# Designing a nanobody against a LuxR-type helix-turn-helix protein

The target is an HTH luxR-type domain-containing protein from the Terrabacteria group: MILVTDPDHGLTLREQQILYYIAGGLSNKEIAGRLTLSEQTVKAHLSHMTAKSGRANRAALVTYGFETGILRRC

The starting nanobody binder is: EVQLVESGGGLVQAGGSLRLSCVASGIISSRSFLAWYRQPPGNERDWVATIFSKRTEYADSVKGRFTVSRDNAKNTLYLQMNSLEPEDTATYYCWDMPRDIWGQGTLVTVSS

Here is the predicted structure of the unmutated complex.
Amino acid sequence: MILVTDPDHGLTLREQQILYYIAGGLSNKEIAGRLTLSEQTVKAHLSHMTAKSGRANRAALVTYGFETGILRRC
Amino acid sequence: EVQLVESGGGLVQAGGSLRLSCVASGIISSRSFLAWYRQPPGNERDWVATIFSKRTEYADSVKGRFTVSRDNAKNTLYLQMNSLEPEDTATYYCWDMPRDIWGQGTLVTVSS
């Protein structure tokens, strides 16, 4: 099970929520449904997350999450 | 099974205040995303506020008027609503993201 923690990082709460779902394997469409957002809004958040983290793709973002402590295995 | 129960809704005049509560039957953690949503009559459910650890975020329409908080000892999430407007009339729901569970809602009616 993956848990989200609150280390000092540059992601917004919305971006942390998206990262949690990405780590869980959800598509952009599924994430949009869970958060009551449009798929376009989810893509915009992902673009901001890649800019903040320097990670180019979803797998790299998940790795960033574990490296920074935003995500933890339990 | 974890359940969420909202309370504190009612009728209030514009400019007034209400404090909503959401009591969890199980332990809520500072590591859980908890949120308030609302559904105005005849409309879709809209996001209001989220709390995670010590961080909070708000929809633009409620910033400066609403405050979300929690009391972990009581397993309770709060929404303090100030300067209420008729457009805030809605059924308010709390949501536990990791478990994807919702409360049954509490109705807030703001009269002009």

The target site combines helical residues (including Leu13, Arg14, Gln17, Tyr20, Tyr21, Arg34 and Leu35), strand residues (Ile2 to Val4, Arg72) and loop residues (including Thr5, Asp6, Leu11 and Thr12). Numbering runs sequentially along each chain and follows no antibody scheme.

All structures and binding effects here are computed, not measured. Each variant is made from, and compared with, the best design so far, called the parent. The starting binder has no reliably predicted pose.

## 1. F52D

Problem: What does aspartate do in place of the binder's CDR2 residue Phe52?

Solution: It is predicted to be deleterious. Neither design docks convincingly, so contacts cannot explain the cost of trading a ring for a charge.

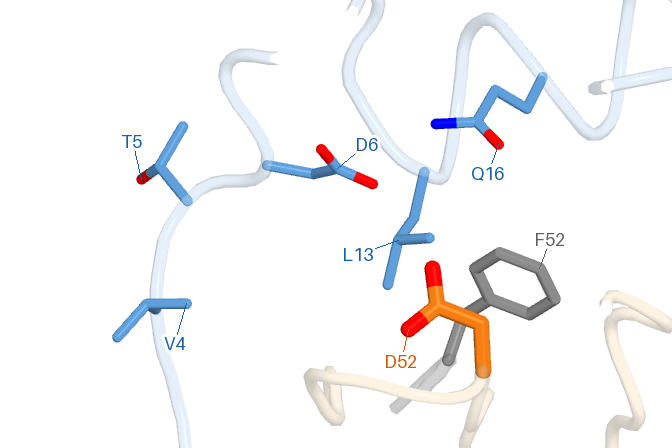
F52D near target Val4, Asp6 and Leu13, with the old side chain gray, the new one orange and target residues blue. The close-ups each come from a single predicted structure, whose polar contacts are dashed; the text follows the consensus of the predictions, so the two can differ.

## 2. F52S

Problem: How does a small, uncharged serine fare at the same position?

Solution: The modelled interface deteriorates. The binder's placement stays uncertain, leaving no structural explanation.

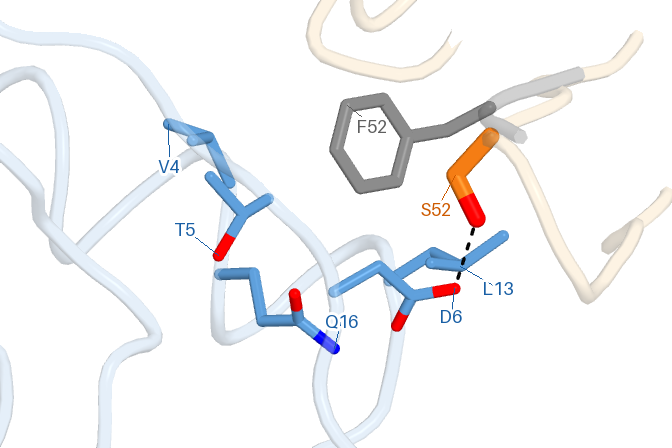
F52S near target Val4, Asp6 and Leu13.

## 3. S53T+T56S+P98L

Problem: What follows from exchanging serine and threonine in CDR2 while CDR3 takes a leucine?

Solution: The combination is predicted to be deleterious. No dependable pose emerges, and no replacement can be singled out.

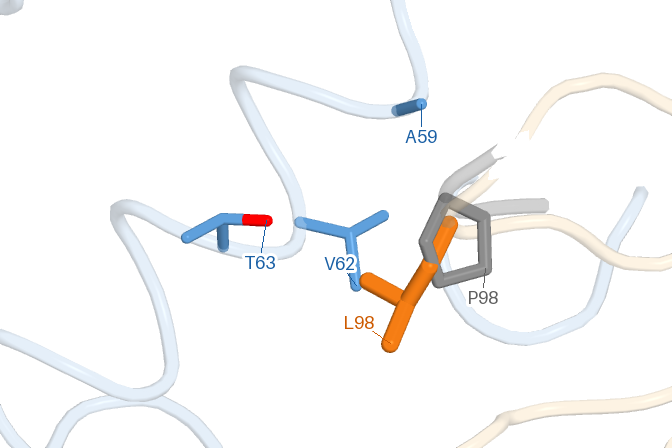
P98L near target Ala59, Val62 and Thr63, with the old binder laid onto the new pose.

## 4. F33W+F52H+P98N

Problem: Suppose CDR1 takes tryptophan, CDR2 histidine and CDR3 asparagine. What happens?

Solution: Together they make the modelled interface deteriorate. Docking remains unresolved, so the cause is unknown.

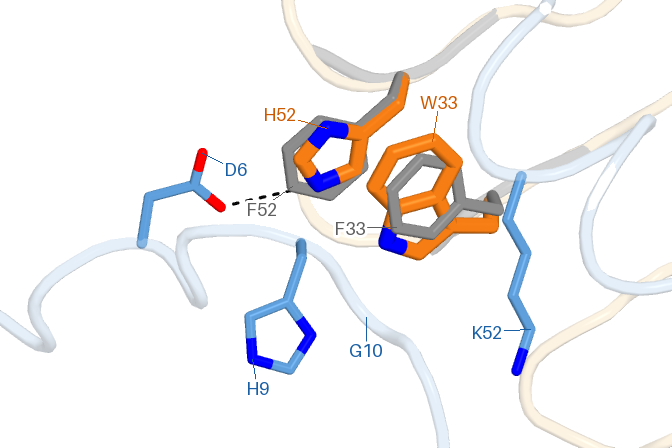
F33W+F52H near target Asp6, His9 and Lys52, with the old binder laid onto the new pose.

## 5. R31M+F52E+M97V

Problem: What if CDR1 loses a positive charge, CDR2 gains a negative one and CDR3 takes valine?

Solution: The predicted effect is deleterious, with no trustworthy contacts to interpret. The starting design remains the parent.

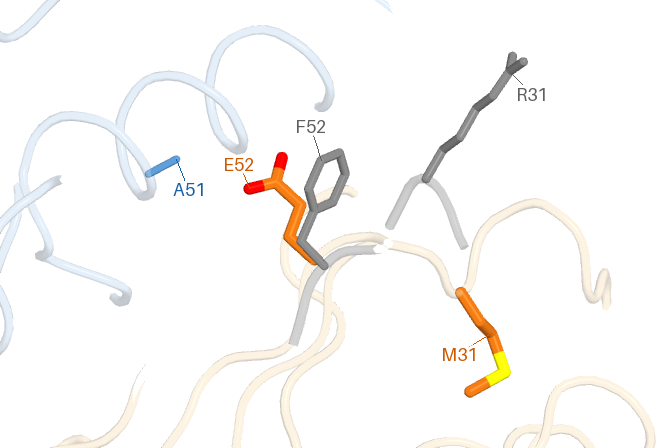
R31M+F52E with target Ala51, the old binder laid onto the new pose.

## 6. R31Y

Problem: How does tyrosine compare with the binder's Arg31 in CDR1?

Solution: The modelled interface improves, and this variant becomes the parent. A credible pose appears, with binder Tyr31 resting against target Thr5. A neutral ring plausibly suits this spot better than a positive charge, since target Arg72 is nearby.

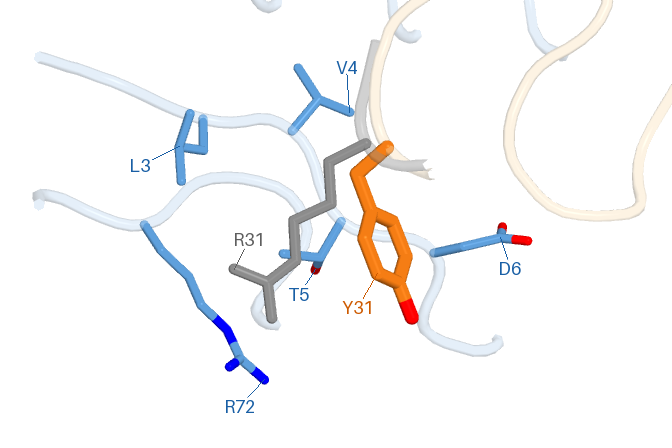
R31Y near target Leu3, Thr5 and Arg72.

## 7. F33M

Problem: What does flexible methionine do in place of the binder's CDR1 residue Phe33?

Solution: This replacement is predicted to be deleterious. The parent's ring lies against target Val4, Leu13, Gln16 and Gln17, whereas the variant has no settled pose. In this background, the ring may be needed to seat the binder.

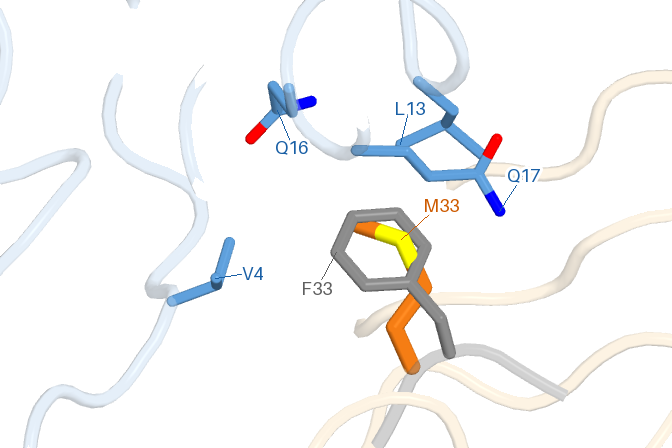
F33M near target Val4, Leu13, Gln16 and Gln17.

## 8. F33M+F52S+T56G

Problem: What happens when that methionine arrives with two smaller CDR2 residues, serine and glycine?

Solution: The modelled interface improves greatly, and all three replacements are carried forward. Binder Met33 covers the same target residues as Phe33. Binder Ser52 gives up the old ring's contacts with target Val4 and Thr5, stays against Asp6 and Leu13, and adds a hydrogen bond to Asp6. Binder Gly56, like the threonine before it, only grazes target Leu13.

Elsewhere, binder Tyr31, Trp47 and Thr50 gain packing against target Leu3, Arg14 and Leu13, respectively, while binder Ser53 stops packing against target Asp6. A slimmer CDR2 may let the whole surface settle differently. F33M and F52S each fare worse alone in earlier backgrounds, and T56G is not tested alone, so the credit belongs to the combination.

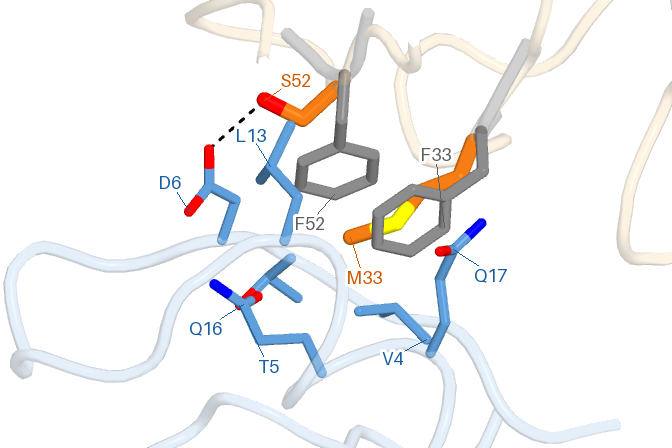
F33M+F52S near target Val4, Asp6, Leu13 and Gln17.

## 9. G56L

Problem: How does leucine fare in place of the binder's Gly56 in CDR2?

Solution: It is predicted to be strongly deleterious. Glycine only brushes target Leu13, yet leucine leaves no reliable pose. The loop may need glycine's small size or backbone freedom.

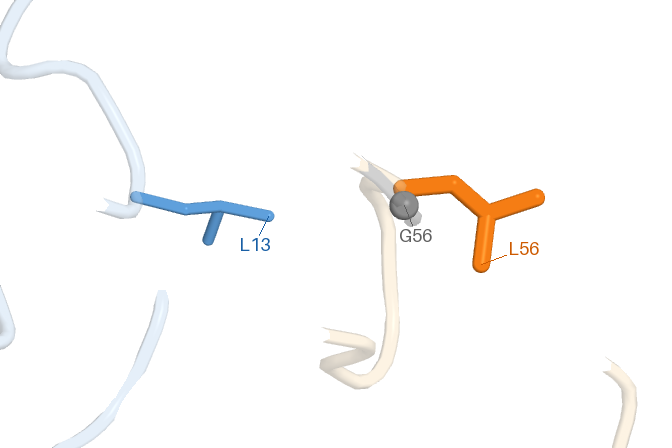
G56L beside target Leu13.

## 10. M33Y+S52R+E57F

Problem: What do tyrosine in CDR1 and arginine and phenylalanine in CDR2 do together?

Solution: The modelled interface deteriorates sharply, and docking becomes uncertain. In the parent, binder Ser52 hydrogen-bonds to target Asp6, and binder Glu57 to the backbone of target Leu13 and Arg14. Phenylalanine's side chain cannot make those backbone bonds, though added bulk at binder positions 33 and 52 may also matter.

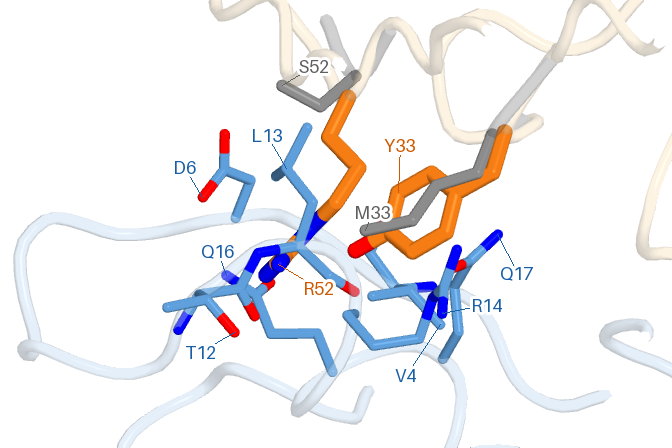
M33Y+S52R near target Val4, Asp6 and Leu13, with the variant laid onto the parent's pose.

## 11. Y31H+I51M+R55K

Problem: What comes of three fairly conservative replacements across CDR1 and CDR2?

Solution: A strongly deleterious effect is predicted, with no convincing pose. In the parent, Tyr31 lies against target Leu3 and Thr5, while binder Ile51 skims target Leu13. Binder Arg55 forms a salt bridge with target Asp6 and a hydrogen bond to the Leu11 backbone. Similar side chains may miss this geometry, but their effects cannot be separated here.

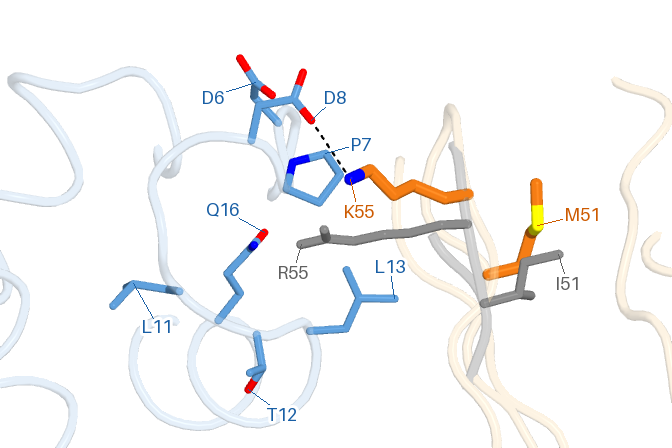
I51M+R55K near target Asp6, Leu11 and Leu13.

## 12. D100E

Problem: What does lengthening the binder's CDR3 residue Asp100 to glutamate do?

Solution: It is predicted to be neutral, so the parent keeps aspartate. Asp100 scarcely reaches target Arg34, whereas glutamate forms a salt bridge with it and a hydrogen bond to target Tyr21. Binder Tyr31 also gains a hydrogen bond to target Arg72, and binder Tyr37 meets target Thr36. These additions bring no clear benefit, perhaps because exposed polar contacts compete with water.

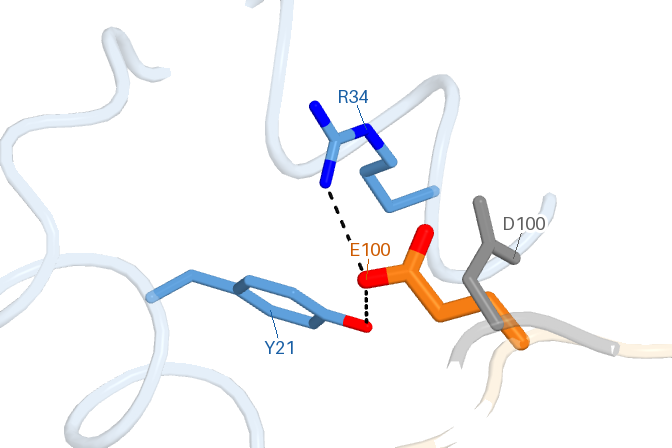
D100E near target Tyr21 and Arg34.

## 13. Y31R+R55Y+G56Y

Problem: What if arginine returns to CDR1 and CDR2 takes adjacent tyrosines?

Solution: The modelled interface deteriorates severely, leaving no dependable pose. The variant removes the ring lying against target Leu3 and Thr5, removes the charge paired with target Asp6, and enlarges binder position 56. Any of these could contribute.

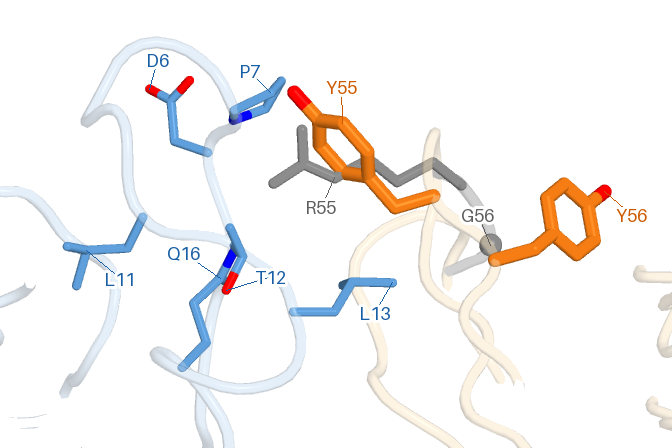
R55Y+G56Y near target Asp6, Leu11 and Leu13.

## 14. R55D

Problem: What follows from reversing the charge of the binder's Arg55 in CDR2?

Solution: The reversal is predicted to be highly deleterious. Arginine engages target Asp6, Leu11 and Leu13, while the variant cannot be placed reliably. Aspartate probably lacks the reach and may repel target Asp6.

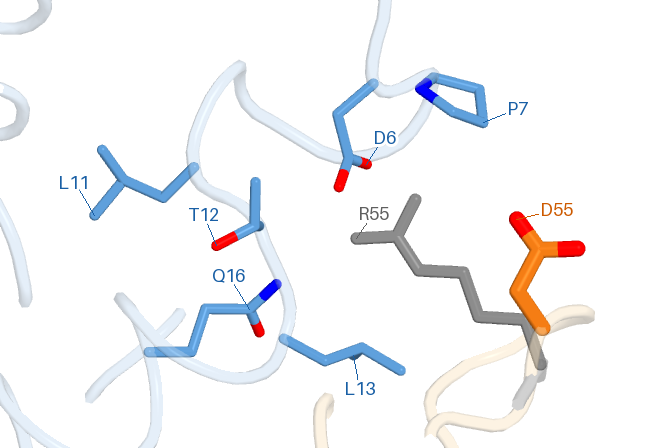
R55D near target Asp6, Leu11 and Leu13.

## 15. P98N

Problem: How does asparagine alone fare in place of the binder's Pro98 in CDR3?

Solution: The modelled interface improves, making this variant the parent. Proline lightly touches target Tyr20, and asparagine only brushes target Ile2 and Tyr20, so these contacts do not explain the gain. Releasing proline's backbone constraint may help CDR3 settle. The same replacement appears in variant 4, so a losing combination need not rule out its parts.

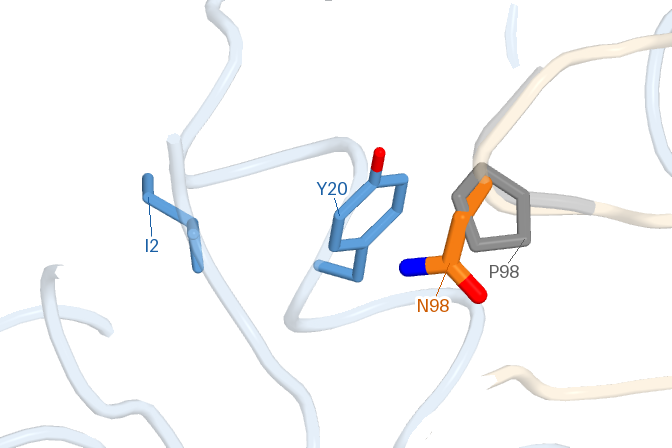
P98N near target Ile2 and Tyr20.

## 16. Y31K

Problem: What does lysine do in place of the binder's Tyr31 in CDR1?

Solution: The modelled interface deteriorates greatly. Packing against target Leu3 and Thr5 gives way to a positive charge close to target Arg72. Lost packing and repulsion are likely causes, consistent with tyrosine's earlier advantage over arginine.

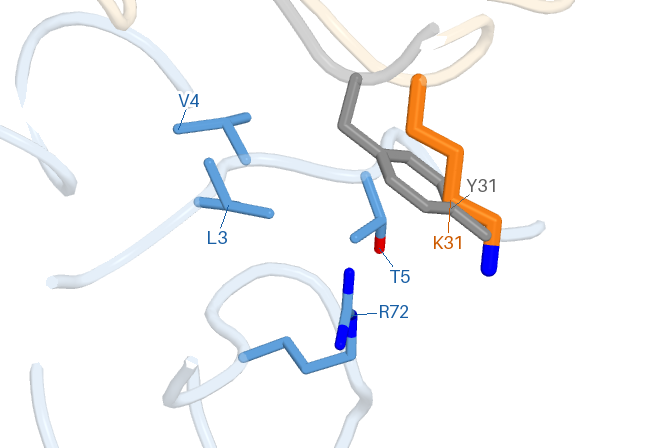
Y31K near target Leu3, Thr5 and Arg72.

## 17. Y31N+E57H+D100N

Problem: What happens with asparagines in CDR1 and CDR3 and histidine in CDR2?

Solution: This set is predicted to be strongly deleterious, and the pose becomes uncertain. It alters the binder's partners for target Leu3 and Thr5, for the Leu13 and Arg14 backbone, and for Arg34, which forms a salt bridge with binder Asp100 in this parent. Their separate shares are unknown.

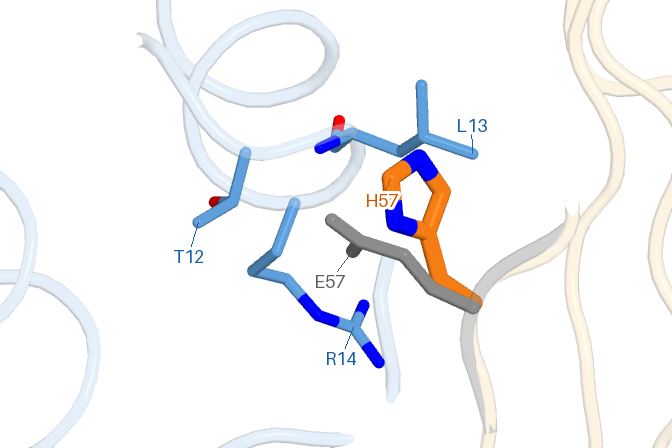
E57H near target Thr12, Leu13 and Arg14, with the variant laid onto the parent's pose.

## 18. M33Y+S52F+E57Y

Problem: How do three aromatic replacements across CDR1 and CDR2 fare?

Solution: The modelled interface deteriorates steeply, with no credible docking. The rings replace methionine's packing around target Leu13, serine's hydrogen bond to target Asp6 and glutamate's bonds to the target backbone. As in variant 10, crowding and lost hydrogen bonds are both plausible.

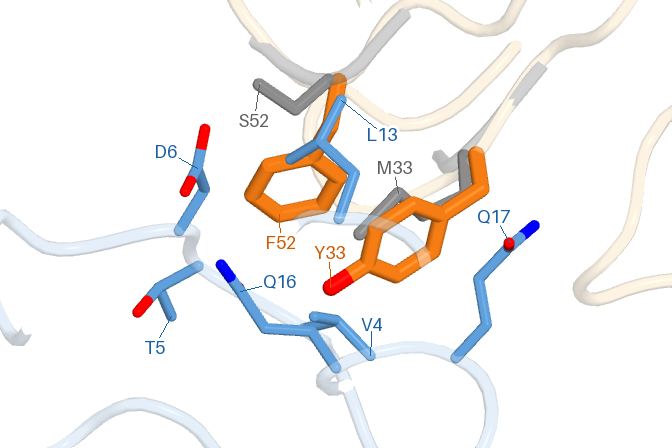
M33Y+S52F near target Val4, Asp6 and Leu13, with the variant laid onto the parent's pose.

## 19. R55K

Problem: What happens when lysine alone replaces the binder's Arg55 in CDR2?

Solution: The predicted effect is strongly deleterious. Lysine still lies against target Leu13 but loses the Asp6 salt bridge and the Leu11 backbone bond. Binder Lys54 also loses its hold on target Asp6, and binder Tyr31 its packing against target Leu3. Charge alone seems insufficient: arginine's branched guanidinium group can bridge partners that lysine's amine apparently cannot.

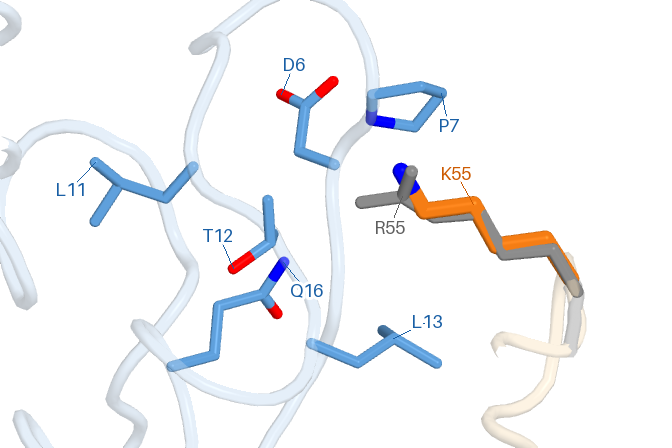
R55K near target Asp6, Leu11 and Leu13.

## The resulting design and what the target favors

The best design is variant 15, carrying R31Y+F33M+F52S+T56G+P98N: EVQLVESGGGLVQAGGSLRLSCVASGIISSYSMLAWYRQPPGNERDWVATISSKRGEYADSVKGRFTVSRDNAKNTLYLQMNSLEPEDTATYYCWDMNRDIWGQGTLVTVSS

Its modelled interface is far better than that of the starting design and is predicted with confidence.

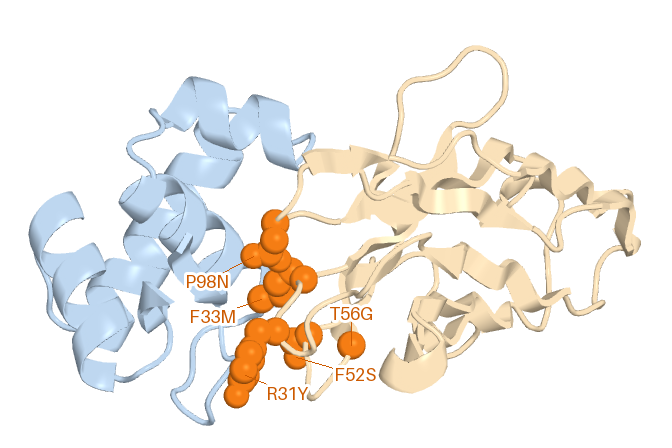
The final complex, with the target pale blue, the binder pale orange and side chains that differ from the start as orange spheres.

The predictions favor a CDR2 that surrounds target Leu13 and makes precise polar contacts. That means arginine at binder position 55 for target Asp6 and the Leu11 backbone, serine at binder position 52 for Asp6, and glutamate at binder position 57 for the Leu13 and Arg14 backbone. The case for Arg55 rests on single replacements, whereas support for Ser52 and Glu57 comes from contacts and combinations.

In CDR1, they favor Tyr31 against target Leu3 and Thr5. Binder Met33 suits target Val4, Leu13 and Gln17 when accompanied by binder Ser52 and Gly56. In CDR3, asparagine is preferred to proline at position 98. Binder Trp95 and Met97 supply packing against the target's helices, and an acid at binder position 100 can pair with target Arg34.

The predictions argue against positive charge at binder position 31, lysine or aspartate at 55, bulk at 56, and large side chains introduced together at 33, 52 and 57.